Q: The target is a MarR family winged helix-turn-helix transcriptional regulator from Arthrobacter, and the binder is a 64-residue minibinder.

Target sequence: MDEHPVSTSQIDAMMRASRVLLSVIAKSLAEVDNIVTPSQLRVLVMIASRGPQTLTAVAEDLGVHPSNATRLCDRLVAAKLMRRDNNPQDRRFLQLRLTEQGLDLVSTVMVRRRAALATVLSRMTPEERHYLEQVMSSFALAAGEDPEEAMPAALGIVP

Starting design: PSPYDLLKAFLHSEVNQHFHDYYGLPPDDTGDSEERKRLRAQRQFVIEYLDDEVDAMERRARRR

How does the starting design sit on the target?

A: The structures are computed, and each outcome comes from comparing predicted interfaces, with nothing measured. On the binder's first helix, Glu14 forms a salt bridge with target Arg19, while Val15 and His18 rest against target Leu22 and Ser23. On its second helix, Phe45, Val46, Glu48 and Tyr49 cover a patch that includes target Ala26, Leu29, Pro38 and Leu41. Further along, binder Asp52, Glu53, Arg59 and Arg60 make polar contacts.

Q: With this design as the parent sequence, what does Val46→Ala do in the second helix?

A: Predicted binding is reduced. Valine lies against target Ala26, and with alanine the binder cannot be placed reliably. Losing two methyl groups may loosen the fit, but there are no dependable new contacts to confirm it.

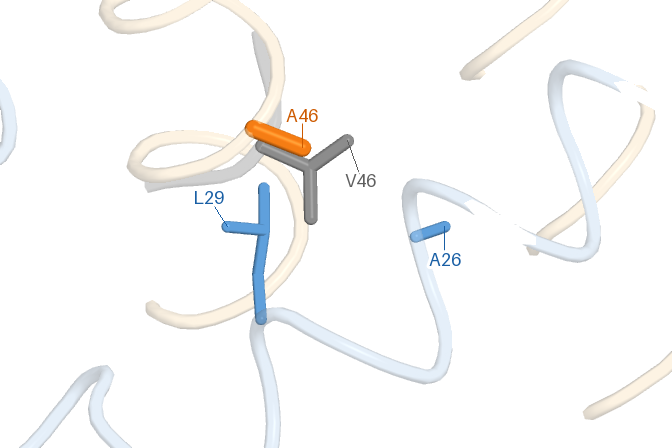
Val46→Ala beside target Ala26 and Leu29, with the old side chain gray, the new one orange and target residues blue. In every panel, a dashed line is a polar contact in that particular model; the text follows the consensus of the predictions, so the two can differ.

Q: What about Glu14→Leu, in the first helix?

A: Predicted binding is greatly improved, and this becomes the parent sequence. The salt bridge to target Arg19 gives way to packing against target Ser18 and Leu22. Binder Phe10 also reaches target Ser18, and binder His18 meets target Lys27. This face of the target helix seems to gain more from nonpolar cover than from a charge pair.

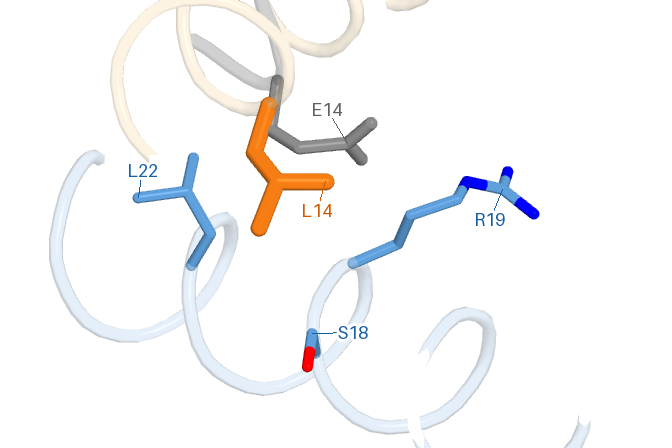
Glu14→Leu with target Ser18, Arg19 and Leu22.

Q: How does Glu53→Met fare in the second helix?

A: It reduces predicted binding. Glutamate pairs with target Arg42, whereas uncharged methionine only grazes it. This salt bridge appears worth keeping.

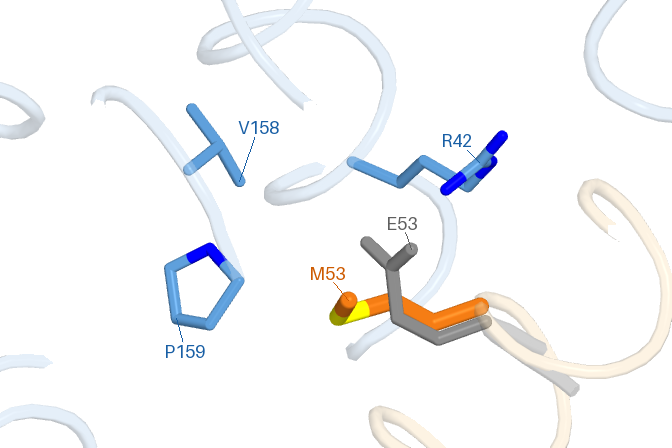
Glu53→Met with target Arg42, Val158 and Pro159.

Q: And Val15→Trp, in the first helix?

A: Predicted binding is sharply reduced. Valine sits against target Leu22, while the tryptophan variant has no trustworthy docked arrangement. The large ring may not fit between the helices.

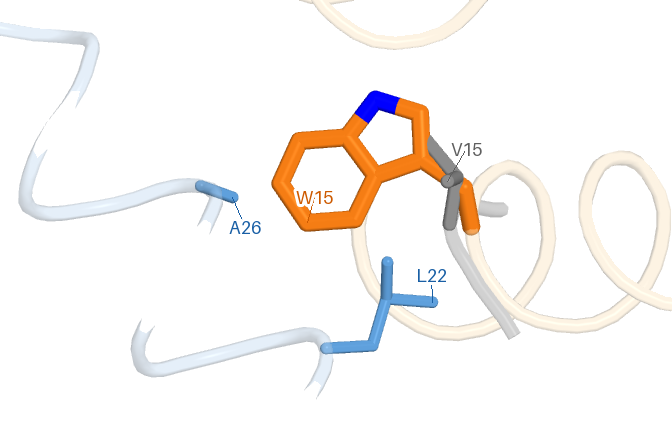
Val15→Trp with target Leu22 and Ala26.

Q: What happens with Glu48→Trp, in the second helix?

A: Predicted binding is reduced. Both side chains lean on target Pro38, so the ring finds no new partner. Elsewhere the binder gains hydrogen bonds to target Ser39 and Leu62 and a salt bridge to target Glu145, so the contacts do not explain the loss.

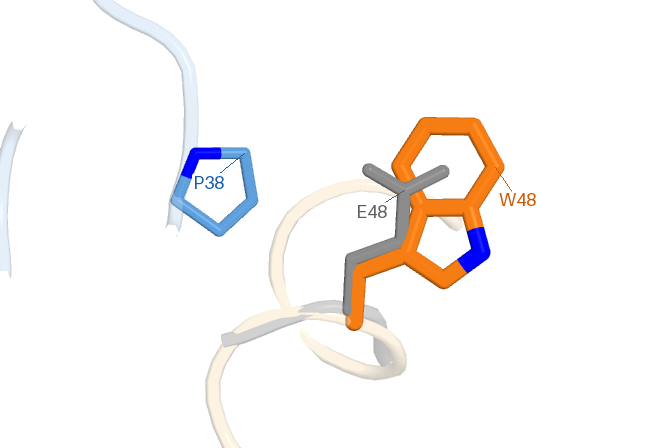
Glu48→Trp with target Pro38.

Q: What does Val15→Arg do?

A: This round leaves predicted binding greatly reduced. Arginine loses valine's contact with target Leu22 and finds no lasting replacement. Binder Phe10 and Leu14 let go of the target while binder Tyr22 and Tyr23 engage it, suggesting that a long, charged side chain here displaces the first helix.

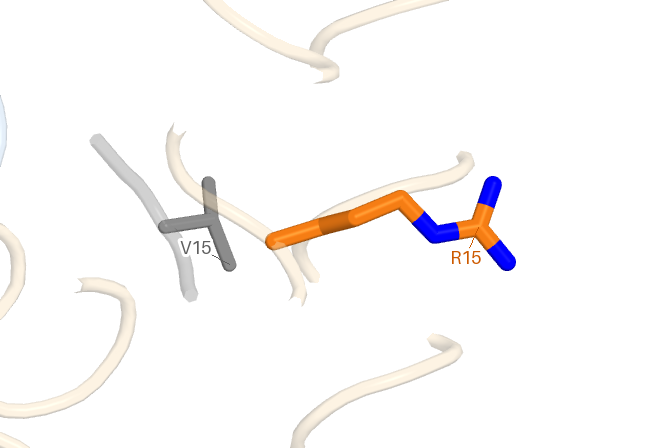
Val15→Arg, with the old binder laid onto the new pose and no target residue near enough to draw.

Q: How about Tyr49→Gln, in the second helix?

A: Predicted binding is strongly reduced. Tyrosine spans target Leu29, Pro38 and Leu41, and with glutamine the binder's placement becomes uncertain. A polar amide is probably a poor substitute for a ring on this hydrophobic patch.

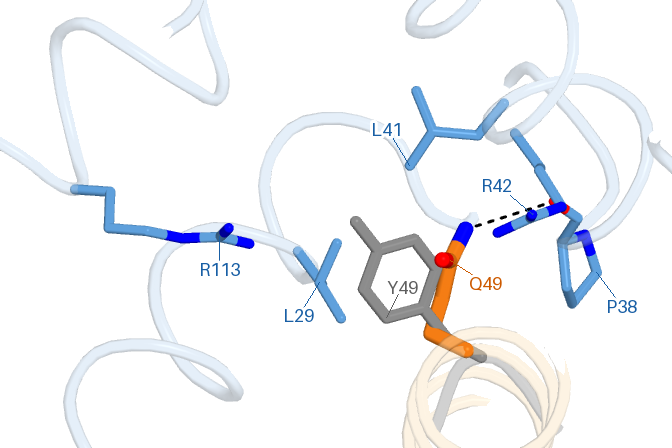
Tyr49→Gln with target Leu29, Pro38, Leu41 and Arg42.

Q: And Tyr49→Ser?

A: Again, predicted binding is greatly reduced. Serine merely brushes target Leu29, Pro38 and Leu155, and appears too short to fill the tyrosine's space. Binder Phe10 and His18 also lose contact with target Ser18 and Leu22, respectively.

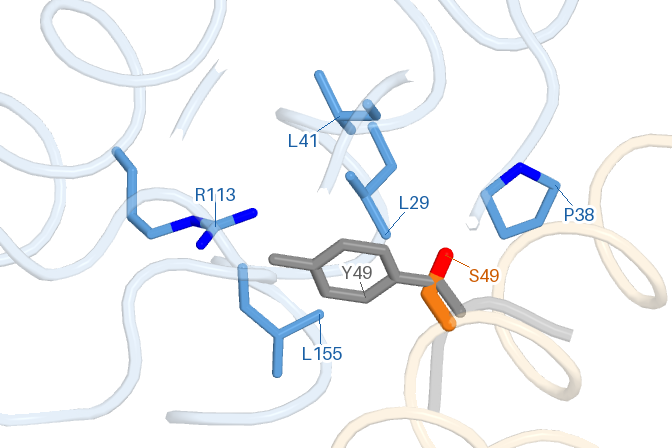
Tyr49→Ser with target Leu29, Pro38, Leu41 and Leu155.

Q: And Tyr49→Trp?

A: Predicted binding is reduced, though less severely. Tryptophan keeps target Leu29 and Leu41 but trades target Pro38 for Arg42. An aromatic ring seems to suit the site, with tyrosine's shape the better match, and the parent sequence retains it.

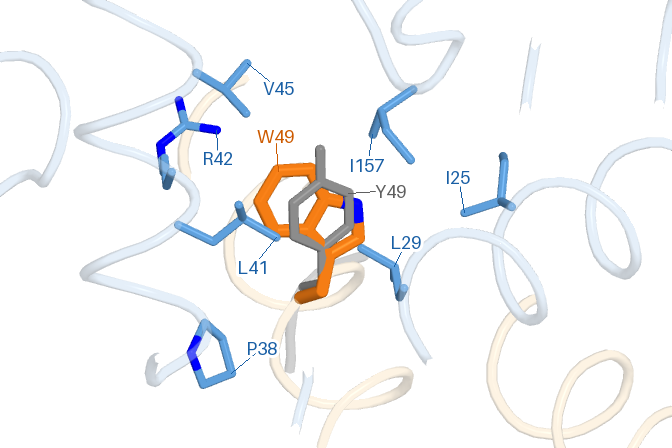
Tyr49→Trp with target Leu29, Pro38, Leu41 and Arg42.

Q: What comes of Asp52→Leu, in the second helix?

A: It greatly improves predicted binding and joins Glu14→Leu in the parent sequence. Aspartate only skims target Pro38, Ser39 and Arg42, while leucine settles against them all. Binder Leu14 now reaches target Arg19, binder Tyr49 meets target Arg42, and binder Arg59 no longer sits near that arginine's like charge. Leucine probably suits the nonpolar surface offered by the proline ring and the arginine's carbon chain.

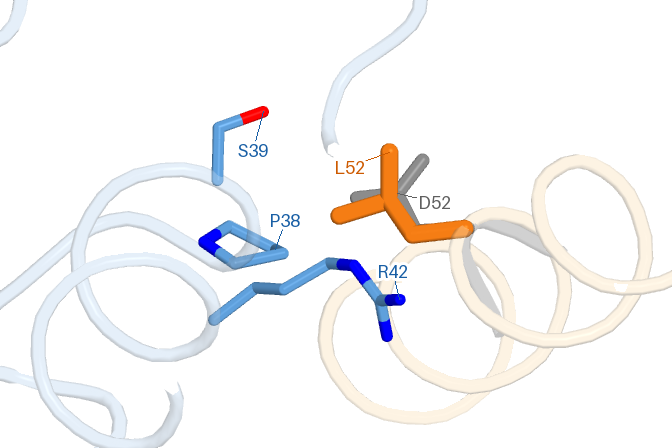
Asp52→Leu with target Pro38, Ser39 and Arg42.

Q: What does His18→Phe do in the first helix?

A: Predicted binding is essentially unchanged, so histidine stays. Either ring covers target Leu22, Ser23, Ala26 and Lys27. The hydrogen bond to target Ser23 disappears, and one appears between binder Gln42 and target Asp33. Ring packing may matter more here than histidine's polarity.

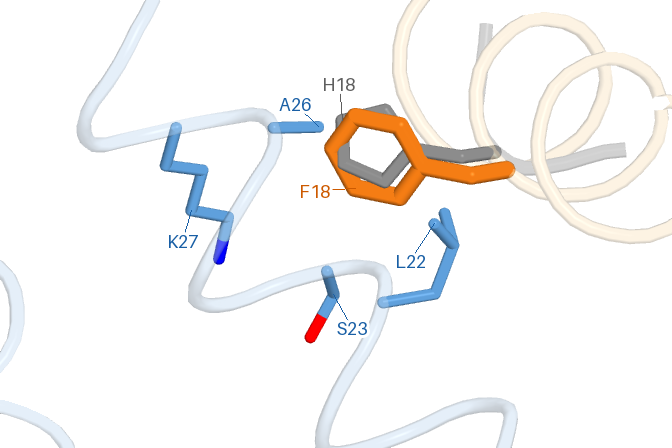
His18→Phe with target Leu22, Ser23, Ala26 and Lys27.

Q: And Asp21→Glu, further along that helix?

A: It leaves predicted binding about the same and is not kept. Aspartate has no stable partner on the target, whereas the longer glutamate forms a salt bridge with target Arg19. Water may compete for this pair, leaving little net benefit.

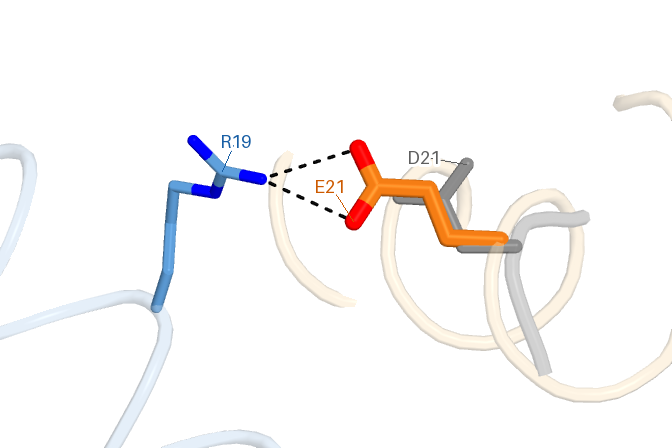
Asp21→Glu with target Arg19.

Q: How does Arg59→Glu fare, near the end of the second helix?

A: Predicted binding is greatly reduced. Arginine hydrogen-bonds to the backbone of target Asp61 and rests on target Gly63, and glutamate holds neither. It cannot donate that bond, and target Glu60 and Asp61 may repel it.

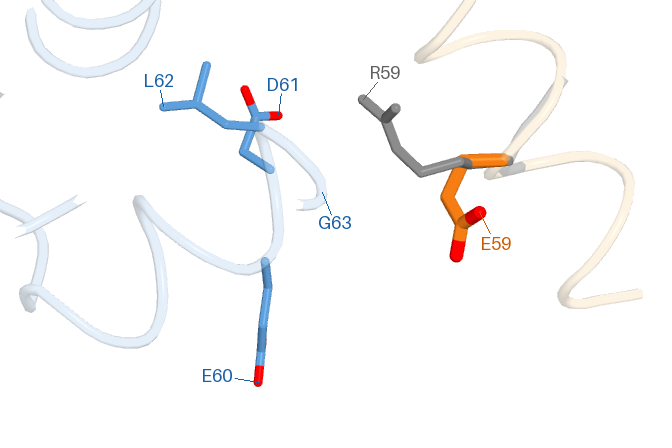
Arg59→Glu with target Glu60, Asp61, Leu62 and Gly63.

Q: What about Val15→Thr?

A: Predicted binding is practically unchanged, and valine remains. Threonine touches target Leu22 more lightly but has nearly the same shape. Set beside tryptophan and arginine, it suggests that compact size is the main requirement.

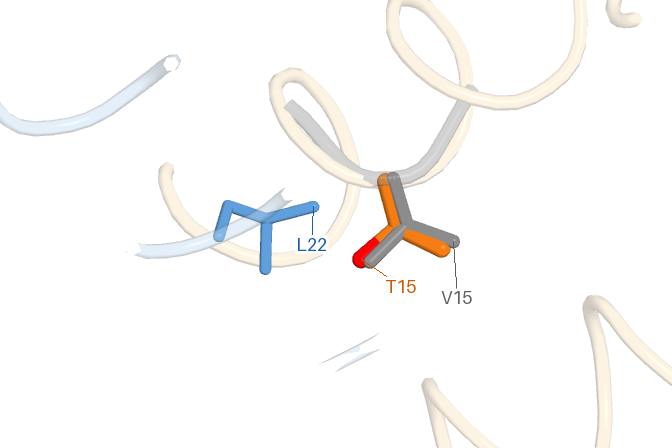
Val15→Thr with target Leu22.

Q: What does Phe45→Met do in the second helix?

A: It sharply reduces predicted binding. Phenylalanine contacts target Leu29, Asp33, Thr37, Pro38 and Leu41, of which methionine retains only Asp33 and Pro38. Binder Leu14 and His18 lose some contacts too, so the broad ring may help seat both helices.

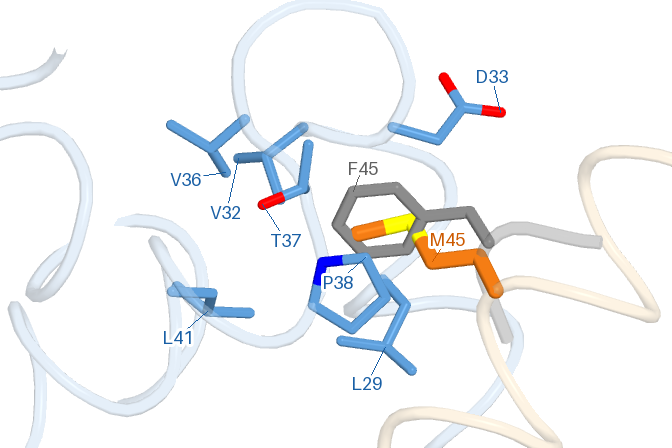
Phe45→Met with target Leu29, Asp33, Thr37, Pro38 and Leu41.

Q: And Arg59→Lys?

A: Predicted binding is reduced. Lysine bonds to the backbone of target Glu60 instead of Asp61 and leaves target Gly63. It costs less than glutamate, so positive charge probably helps, but arginine's reach and flat, hydrogen-bonding tip seem to count as well.

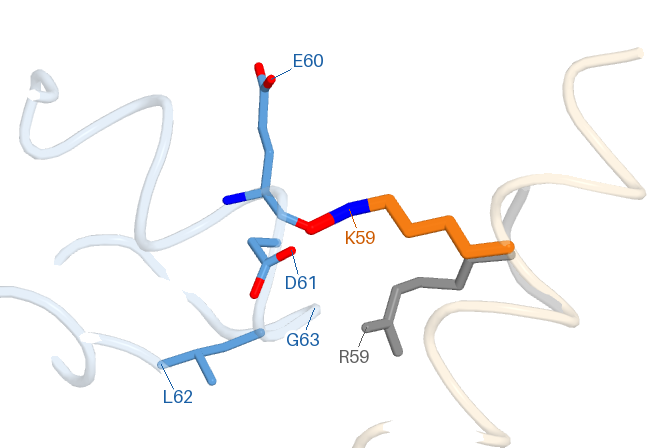
Arg59→Lys with target Glu60, Asp61, Leu62 and Gly63.

Q: What happens with Ser13→Glu, in the first helix?

A: Predicted binding hardly changes, and the edit is not carried forward. Neither side chain makes a consistent contact with the target, which likely explains the indifference.

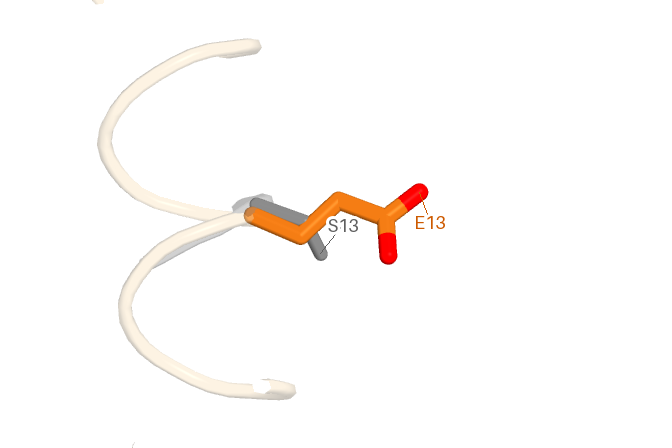
Ser13→Glu, with no target residue near enough to draw.

Q: Which design comes out best overall?

A: The one carrying Glu14→Leu + Asp52→Leu. Its predicted binding is greatly improved over the start, and its interface is modelled with confidence, although binder Arg60 lies near the like charge of target Arg42.

Final design: PSPYDLLKAFLHSLVNQHFHDYYGLPPDDTGDSEERKRLRAQRQFVIEYLDLEVDAMERRARRR

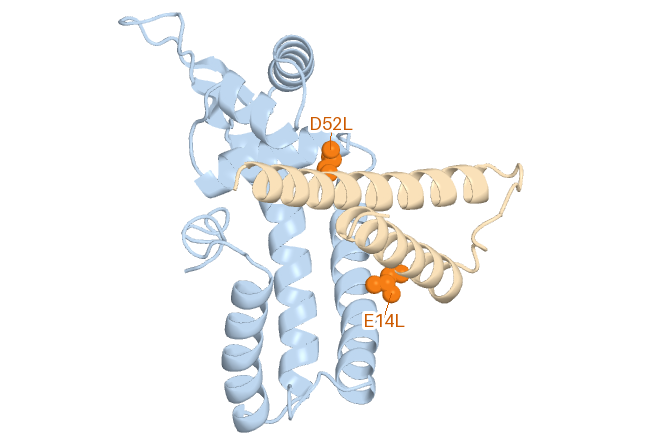
The whole final complex, with the target pale blue, the binder pale orange and the side chains from Glu14→Leu + Asp52→Leu as orange spheres.

Q: What does this target want from a binder?

A: The predictions favor nonpolar cover on two neighboring surfaces. Along the target helix from Ser18 to Lys27, that means leucine at binder position 14, a compact valine or threonine at 15, and a ring at 18. Around target Leu29, Pro38 and Leu41, it means the binder's aromatic Phe45 and Tyr49, supported by Val46 and Leu52. They also favor two polar anchors: binder Glu53 against target Arg42, and binder Arg59 on the backbone of target Asp61.

On the binder, they argue against long or bulky side chains at 15, tryptophan at 48 or 49, losing the rings at 45 and 49, trimming 46, neutralizing 53 and reversing the charge at 59. Salt bridges need judging one at a time: predicted binding benefits from the one at binder position 53, gains little from one at 21, and is much improved when leucine replaces the one at 14.